Biochemist: What is the target, and where does the nanobody sit on it? These are the sequences, each numbered sequentially along its chain, with no antibody numbering scheme.

Target: MSEWLAAFAGESSAIGDLARDAAADPGWPQGPHELGVFREHVEDQGAVEAALEGLEQAWEQYEVWS

Starting nanobody: QVQLVESGGGLVQAGGSLRLSCAASERISDLIAMGWFRQAPGKEREFVAAIWRIGGSTDYADSVKGRFTISRDNNKNTISLQMNSLKPEDTAVYYCAALVFEYVGGRRELRNHWGQGTQVTVSS

Predicted starting complex, target first:
Amino acid sequence: MSEWLAAFAGESSAIGDLARDAAADPGWPQGPHELGVFREHVEDQGAVEAALEGLEQAWEQYEVWS
Amino acid sequence: QVQLVESGGGLVQAGGSLRLSCAASERISDLIAMGWFRQAPGKEREFVAAIWRIGGSTDYADSVKGRFTISRDNNKNTISLQMNSLKPEDTAVYYCAALVFEYVGGRRELRNHWGQGTQVTVSS
């Protein structure tokens, strides 16, 4: 699961920032494997709109490419 | 603009092998992944295989796992798909795809780029 965000950790972008934050987040959800679980977590941390859009973009591509 | 060009498609008997290649028209900066999708007549396009730039991991659809192998040439923006033990149900147009970051309206966004496709026909 976190592997799908890890692909972006090198990017200078909102998705890249999110990937790096997730890697450093001891509270990052370990399941269930659903977009809503991760979106809710990110929203609860006070994420801005750009970060939420990035999460949704990354998830969409992960589903297409798997 | 990146253009993807597939080659290697054709007609082969069941049990045979084919090797597809895909070359990018230029070096792709900000590449996230390259891979293969396919579309059979009357069906939706489906994922076949991917290779991810960071980490180099590969993923396969269950229907091709163990029979198809994706590889990337690190000195070129070229990927290949080795297709062994081909079956009639593998008949489809095969598309090369690339997942990249691009600037769109001043923002970096994820974009898919698609090749034109190459026909693979497996006869029984």
């Amino acid at each position: 699961m976190s592997e799908w965000l890890a692909a972006f950790a090198g990017e200078s972008s909102a998705i890249g920032d999110l990937a790096r934050d997730a890697a450093a987040d001891p509270g990052w959800p370990q399941g269930p494997h659903e977009l809503g679980v991760f979106r809710e977590h990110v929203e609860d941390q006070g994420a801005v709109e750009a970060a939420l859009e990035g999460l949704e973009q990354a998830w969409e591509q992960y589903e297409v490419w798997s | 603009q990146v253009q993807l060009v597939e080659s290697g498609g054709g007609l082969v008997q069941a049990g045979g092998s084919l090797r597809l290649s895909c070359a990018a028209s230029e070096r792709i900066s900000d590449l996230i992944a390259m891979g293969w999708f396919r579309q059979a007549p009357g069906k939706e396009r489906e994922f076949v295989a991917a290779i991810w730039r960071i980490g180099g991991s590969t993923d396969y659809a269950d229907s091709v796992k163990g029979r198809f192998t994706i590889s990337r040439d690190n000195n070129k923006n070229t990927i290949s798909l080795q297709m062994n033990s081909l079956k009639p149900e593998d008949t489809a147009v095969y598309y090369c795809a690339a997942l990249v970051f691009e600037y769109v309206g001043g923002r970096r966004e994820l974009r898919n780029h698609w090749g034109q496709g190459t026909q693979v026909t497996v006869s029984s």

Structural biologist: It is a YozE family protein from Streptomyces. The site is mostly helical, with Phe8, Ile15, Gln57, Gln61 and Trp65, beside a loop carrying Glu11. All structures and effects here come from computational prediction, not measurement.

Biochemist: What does A98M/N112F do to the nanobody?

Structural biologist: Both are in CDR3, where Ala98 grazes target Trp65 and Asn112 hydrogen-bonds to target Gln61 and Trp65. Computed binding goes down, and the mutant cannot be placed reliably. Lost hydrogen bonds or added bulk could be responsible.

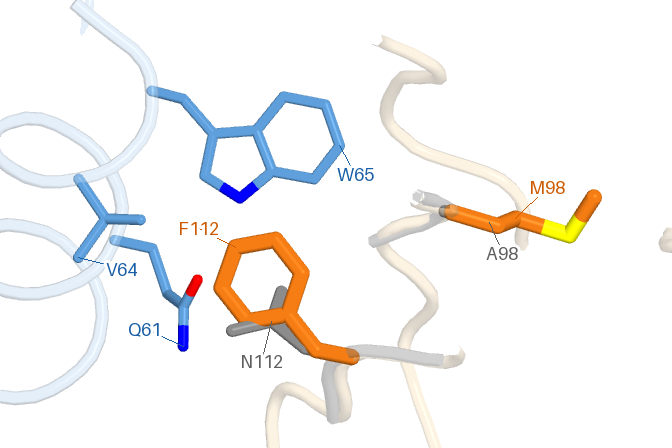
A98M/N112F is overlaid on the baseline pose, with old side chains gray, new ones orange, and target Gln61, Val64 and Trp65 blue. These views use one predicted model apiece and draw its polar contacts as dashes; the description keeps to bonds found in a majority of the models.

Biochemist: And E109N, also in CDR3?

Structural biologist: Glu109 only brushes target Gln57. Computed binding is about level, so the starting design remains the baseline. Asparagine makes the same marginal contact, suggesting that the charge matters little.

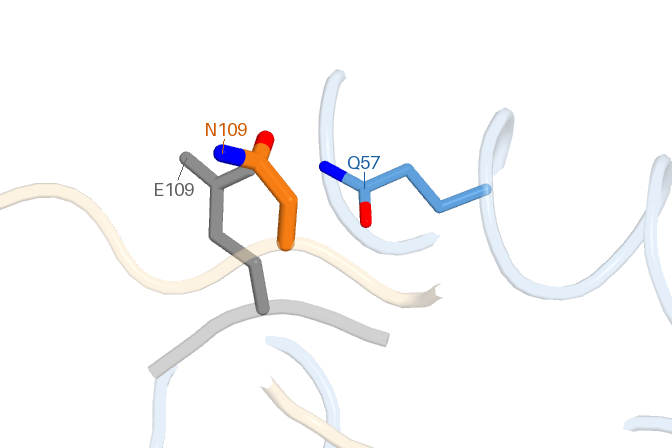
E109N is shown with target Gln57.

Biochemist: What about I32M in CDR1?

Structural biologist: Ile32 rests against target Phe8 and Glu11. The calculation has no clear preference. Methionine keeps only the Phe8 contact, and binder Asp30 is no longer near the like-charged target Glu11, with no evident net benefit.

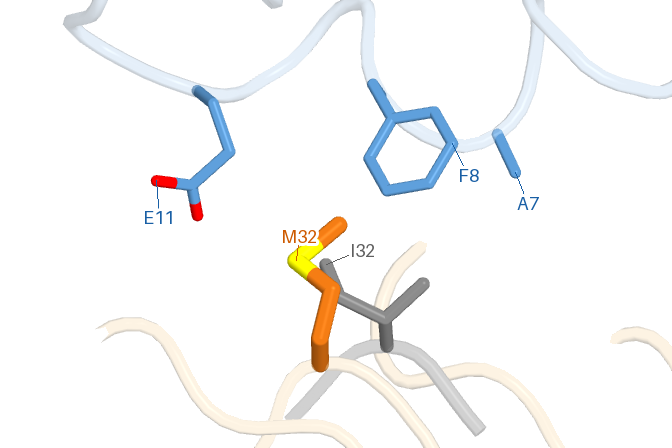
I32M is shown with target Ala7, Phe8 and Glu11.

Biochemist: How does G35M/R108Y fare?

Structural biologist: Gly35 in CDR1 just reaches target Trp65, while Arg108 in CDR3 forms a salt bridge with target Glu11. The pair is predicted to destabilize the complex. No dependable pose emerges, so crowding near the tryptophan and loss of the bridge are only possibilities.

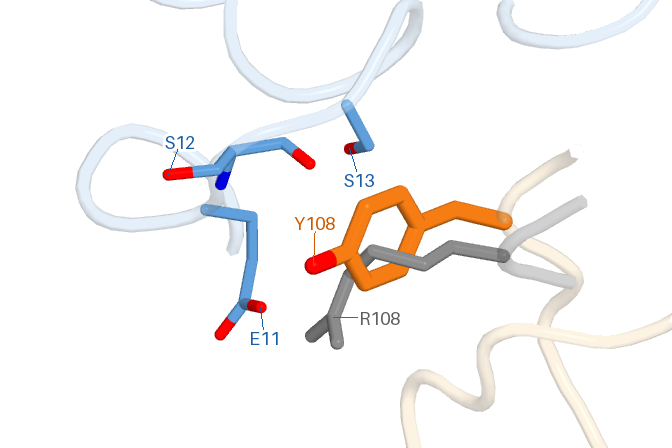
R108Y is overlaid on the baseline pose beside target Glu11, Ser12 and Ser13.

Biochemist: What happens with F101R?

Structural biologist: Phe101 in CDR3 lies against target Phe8, Glu11 and Ile15. This mutant is expected to be a weaker binder. Its placement is uncertain, but a charged group probably suits that partly hydrophobic patch poorly.

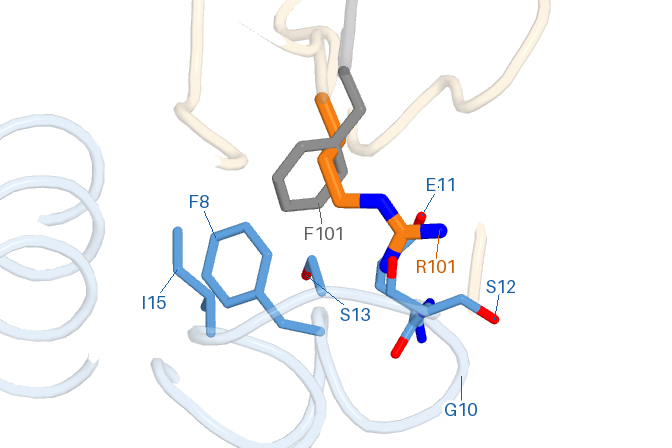
F101R is overlaid on the baseline pose near target Phe8, Glu11 and Ile15.

Biochemist: And valine there, in A98G/F101V?

Structural biologist: This removes the same ring, plus the Ala98 methyl near target Trp65. Computed binding hardly moves. Gly98 still grazes that tryptophan, and Val101 retains only target Glu11. The ring seems dispensable, at least alongside Gly98.

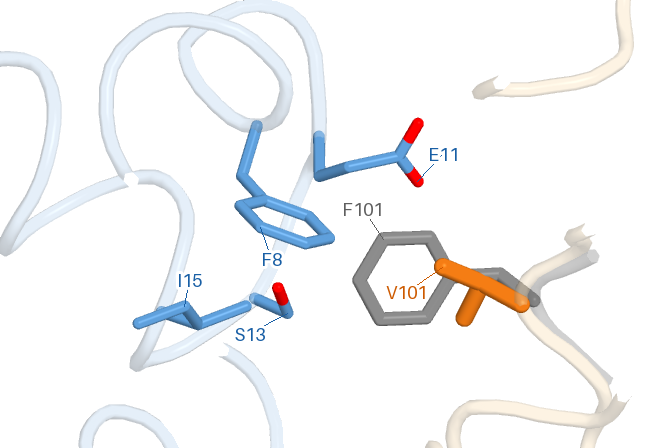
F101V is shown with target Phe8, Glu11, Ser13 and Ile15.

Biochemist: What does A33M/R108Q do?

Structural biologist: Ala33 in CDR1 contacts target Trp65, and Arg108 has its bridge to target Glu11. The pair is predicted to boost binding and becomes the baseline. Met33 keeps the tryptophan contact, while Gln108 skims target Ser13, Ala14 and Gln57. Binder Trp52 trades target Trp65 for Trp4 and Phe8, and binder Ile54 gains target Gly10. This repacking may outweigh the lost bridge, though neither replacement can be credited alone.

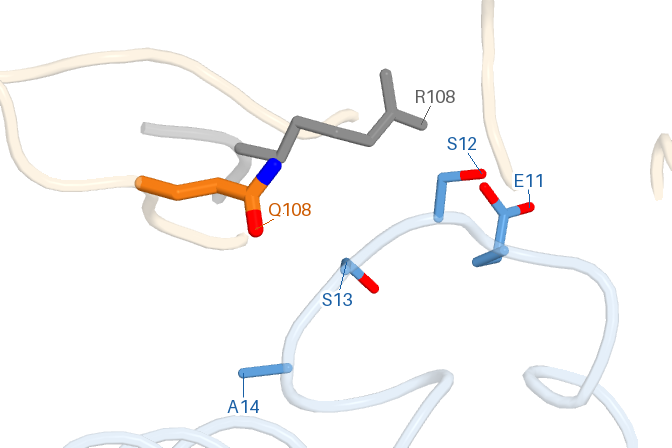
R108Q is shown with target Glu11, Ser12, Ser13 and Ala14.

Biochemist: How about I54S in CDR2?

Structural biologist: Ile54 leans on Gly10 and Glu11 of the target loop. Computed binding is essentially unchanged. Serine makes no consistent contact, so that packing appears to contribute little.

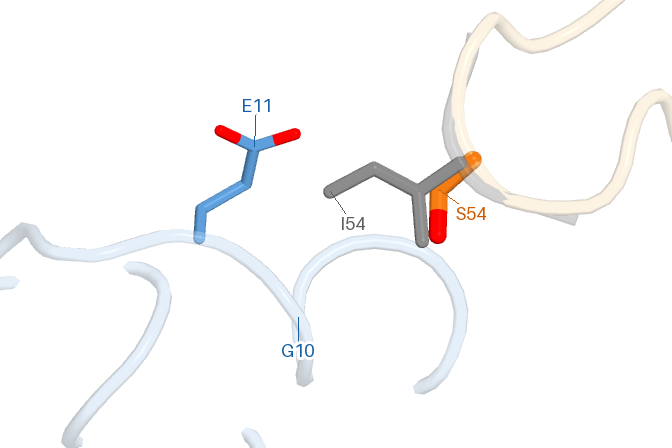
I54S is shown with target Gly10 and Glu11.

Biochemist: And W52R, in the same CDR?

Structural biologist: Trp52 sits against target Trp4, Ala7 and Phe8. Computed binding goes up sharply, making this the baseline. Arg52 keeps the Ala7 and Phe8 contacts and hydrogen-bonds to the backbone of target Trp4. Arginine probably fits because its stem can pack while its tip donates to a carbonyl. Nearby, binder Ile32, Met33 and Phe101 gain target Glu11, Phe8 and Ala14, respectively, although Phe101 loses target Glu11 and binder Leu110 loses target Phe8 and Ile15.

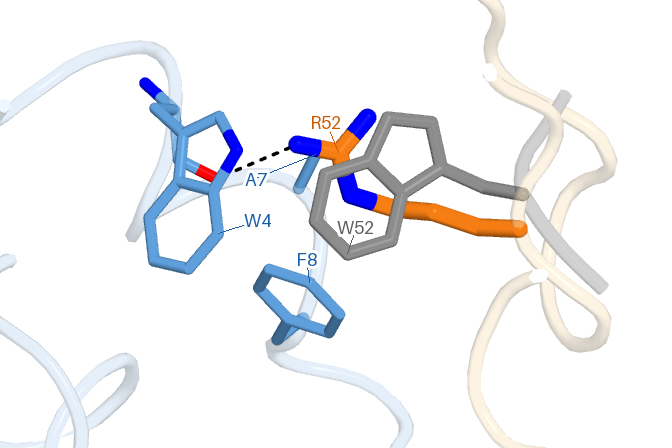
W52R is shown with target Trp4, Ala7 and Phe8.

Biochemist: What about S57N?

Structural biologist: Ser57 in CDR2 lightly touches target Ala7. The replacement is disfavored by the calculation. Asparagine has no persistent target contact, and so small a difference does not explain the result.

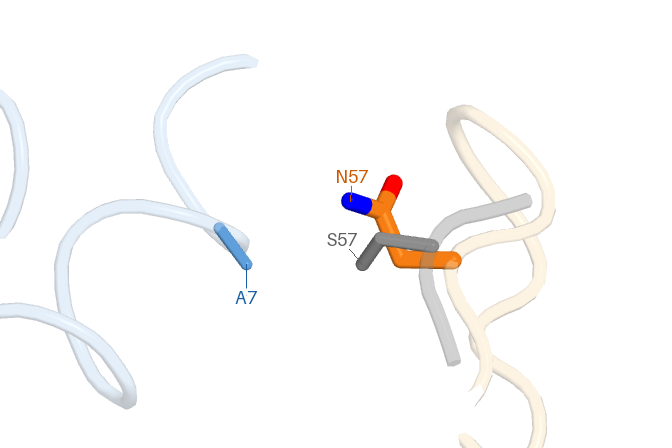
S57N is shown with target Ala7.

Biochemist: What does F101Y do?

Structural biologist: Phe101 now contacts target Ser13, Ala14 and Ile15. Tyrosine is predicted to stabilize the complex and is carried forward. It lies against target Ser13 and Ile15 and hydrogen-bonds to the latter's backbone. The added hydroxyl likely supplies a polar anchor while the ring preserves most of the packing.

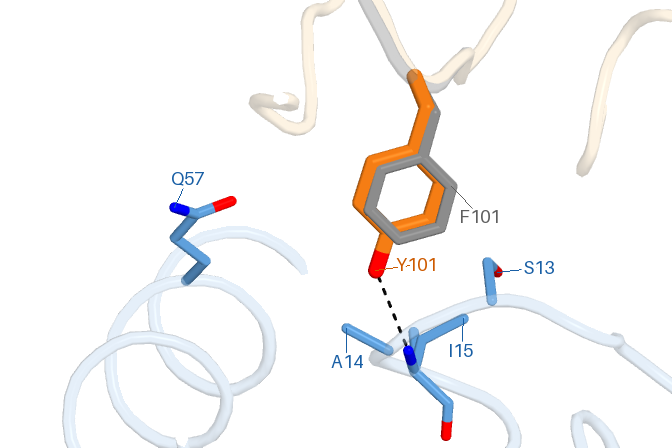
F101Y is shown with target Ser13, Ala14, Ile15 and Gln57.

Biochemist: How does M33L/N112T compare?

Structural biologist: Met33 touches target Phe8 and Trp65, and Asn112 hydrogen-bonds to target Gln61 and Trp65. Computed binding holds steady, and the baseline stays. Leucine and threonine preserve those interactions, which probably explains the tolerance. Added contacts, including Thr112 packing against target Trp65, bring no clear gain.

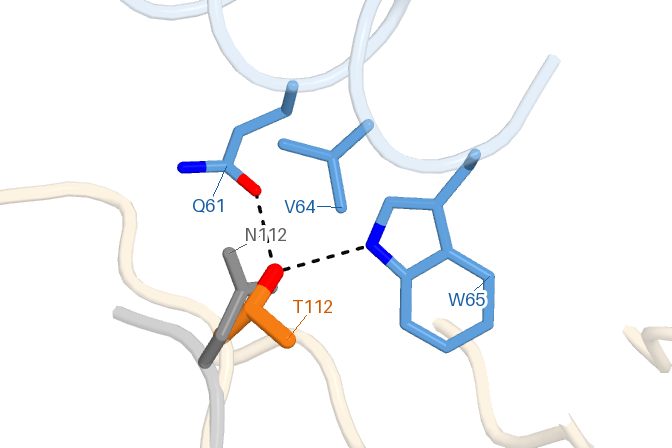
N112T is shown with target Gln61, Val64 and Trp65.

Biochemist: And Y103E?

Structural biologist: Tyr103 in CDR3 has no regular partner on the target. The replacement is neutral in the calculation. Glutamate finds no partner either, as fits a position outside the interface.

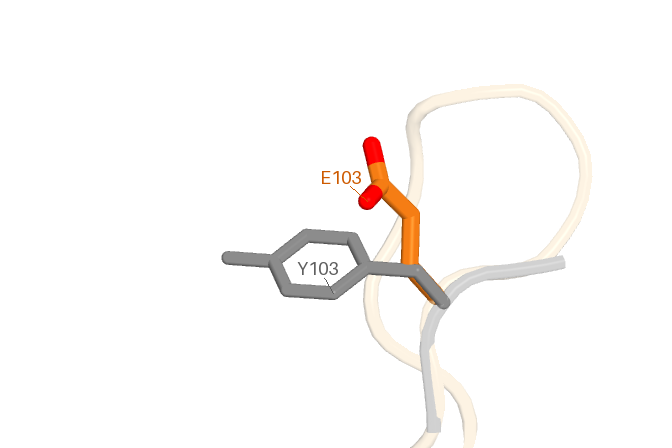
Y103E is shown with no target residue close enough to draw.

Biochemist: What about S29D/E109R?

Structural biologist: Ser29 in CDR1 makes no lasting contact, and Glu109 brushes target Gln57. Predicted binding stays about the same. Asp29 and Arg109 remain just as peripheral, so their charges apparently count for little.

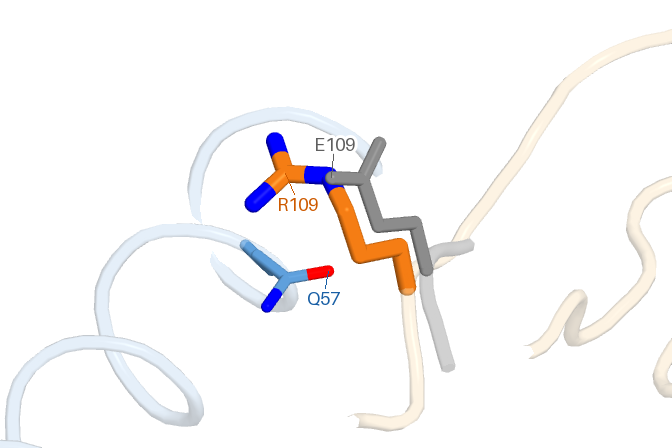
E109R is shown with target Gln57.

Biochemist: What happens with L110V?

Structural biologist: Leu110 in CDR3 nestles against target Gln57 and Gln61, and its backbone hydrogen-bonds to Gln57. Computed binding goes down steeply. Valine keeps those contacts, but binder Tyr101 loses its packing and hydrogen bond with target Ile15, and binder Ile32 loses target Glu11. The shorter, beta-branched side chain may change how the neighboring loops settle.

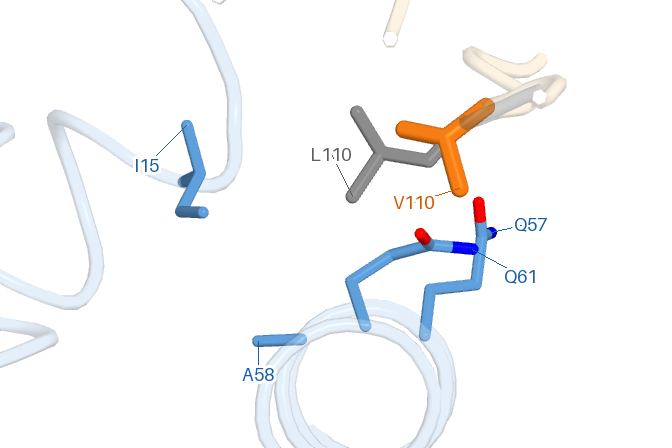
L110V is shown with target Ile15, Gln57, Ala58 and Gln61.

Biochemist: And S57A/L110W?

Structural biologist: Binder Ser57 grazes target Ala7, and Leu110 holds the same glutamines. This mutant is expected to be a much weaker binder. Ala57 behaves like the serine, while Trp110 contacts target Ile15 and Gln61 but loses target Gln57, backbone bond included. Binder Tyr101 gains a hydrogen bond to target Ser13, yet binder Ile32 and Trp114 lose target Glu11 and Val64, respectively. The bulky indole is a plausible cause, though it is not tested alone.

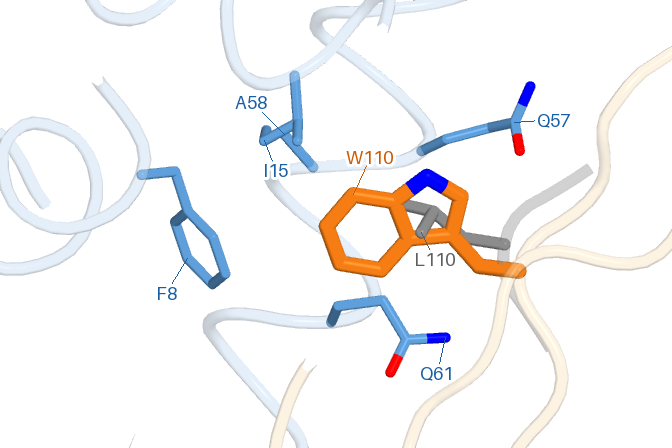
L110W is shown with target Phe8, Ile15, Gln57, Ala58 and Gln61.

Biochemist: What does R107I do?

Structural biologist: Arg107 in CDR3 forms a salt bridge with target Glu53. Computed binding is little changed. Isoleucine makes no stable contact, so the bridge seems to add little, as is common for ion pairs exposed to water.

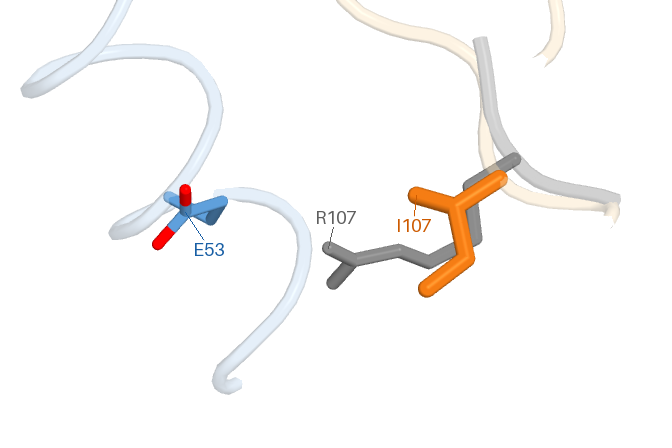
R107I is shown with target Glu53.

Biochemist: How about N112D?

Structural biologist: Asn112 still hydrogen-bonds to target Gln61 and Trp65. Aspartate is predicted to diminish binding greatly, and no trustworthy pose results. It is similar in size but charged, and its side chain cannot donate a hydrogen bond. A need for a neutral polar group would also fit the double mutants carrying threonine and phenylalanine here.

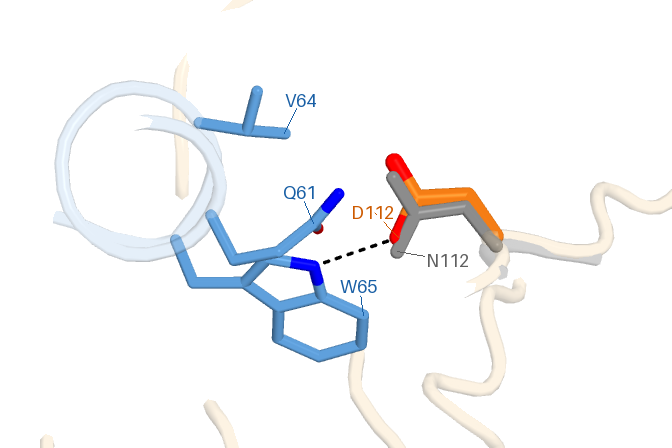
N112D is overlaid on the baseline pose beside target Gln61, Val64 and Trp65.

Biochemist: And L99F?

Structural biologist: Leu99 in CDR3 presses against target Gln61 and Trp65. Phenylalanine is disfavored by the calculation. It keeps both contacts and also reaches target Phe8 and Ile15, so the contacts do not explain the drop, though the ring may crowd the site.

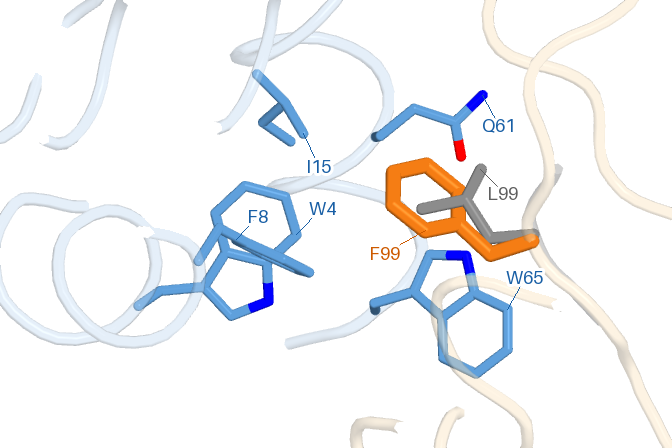
L99F is shown with target Trp4, Phe8, Ile15, Gln61 and Trp65.

Biochemist: Which design comes out best overall?

Structural biologist: The one carrying A33M/W52R/F101Y/R108Q. It is expected to be a much stronger binder than the start, with moderate confidence in the predicted interface.

Its sequence is: QVQLVESGGGLVQAGGSLRLSCAASERISDLIMMGWFRQAPGKEREFVAAIRRIGGSTDYADSVKGRFTISRDNNKNTISLQMNSLKPEDTAVYYCAALVYEYVGGRQELRNHWGQGTQVTVSS

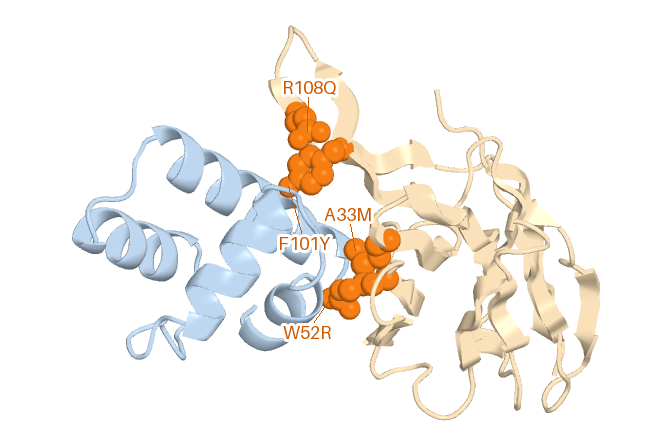
The whole final complex shows the target in pale blue and the binder in pale orange, with side chains that differ from the start as orange spheres.

Biochemist: So what does this target want from a binder?

Structural biologist: The predictions favor hydrophobic cover for target Phe8 and Trp65. Binder Ile32 meets the former, Met33 spans both, and Ala50, Ala97, Leu99 and framework Phe37 and Phe47 surround the latter. They also favor side chains that pack while hydrogen-bonding to the target backbone, namely Arg52 and Tyr101. Along the target's Gln57 to Trp65 helix, they prefer leucine at binder positions 99 and 110 and a small, neutral polar residue at 112.

Binder positions 29, 54, 103, 107 and 109 tolerate the replacements tried. The predictions argue against arginine at 101, asparagine at 57, phenylalanine at 99 and possibly bulk at 35 or 98, and most strongly against aspartate at 112 or resizing Leu110.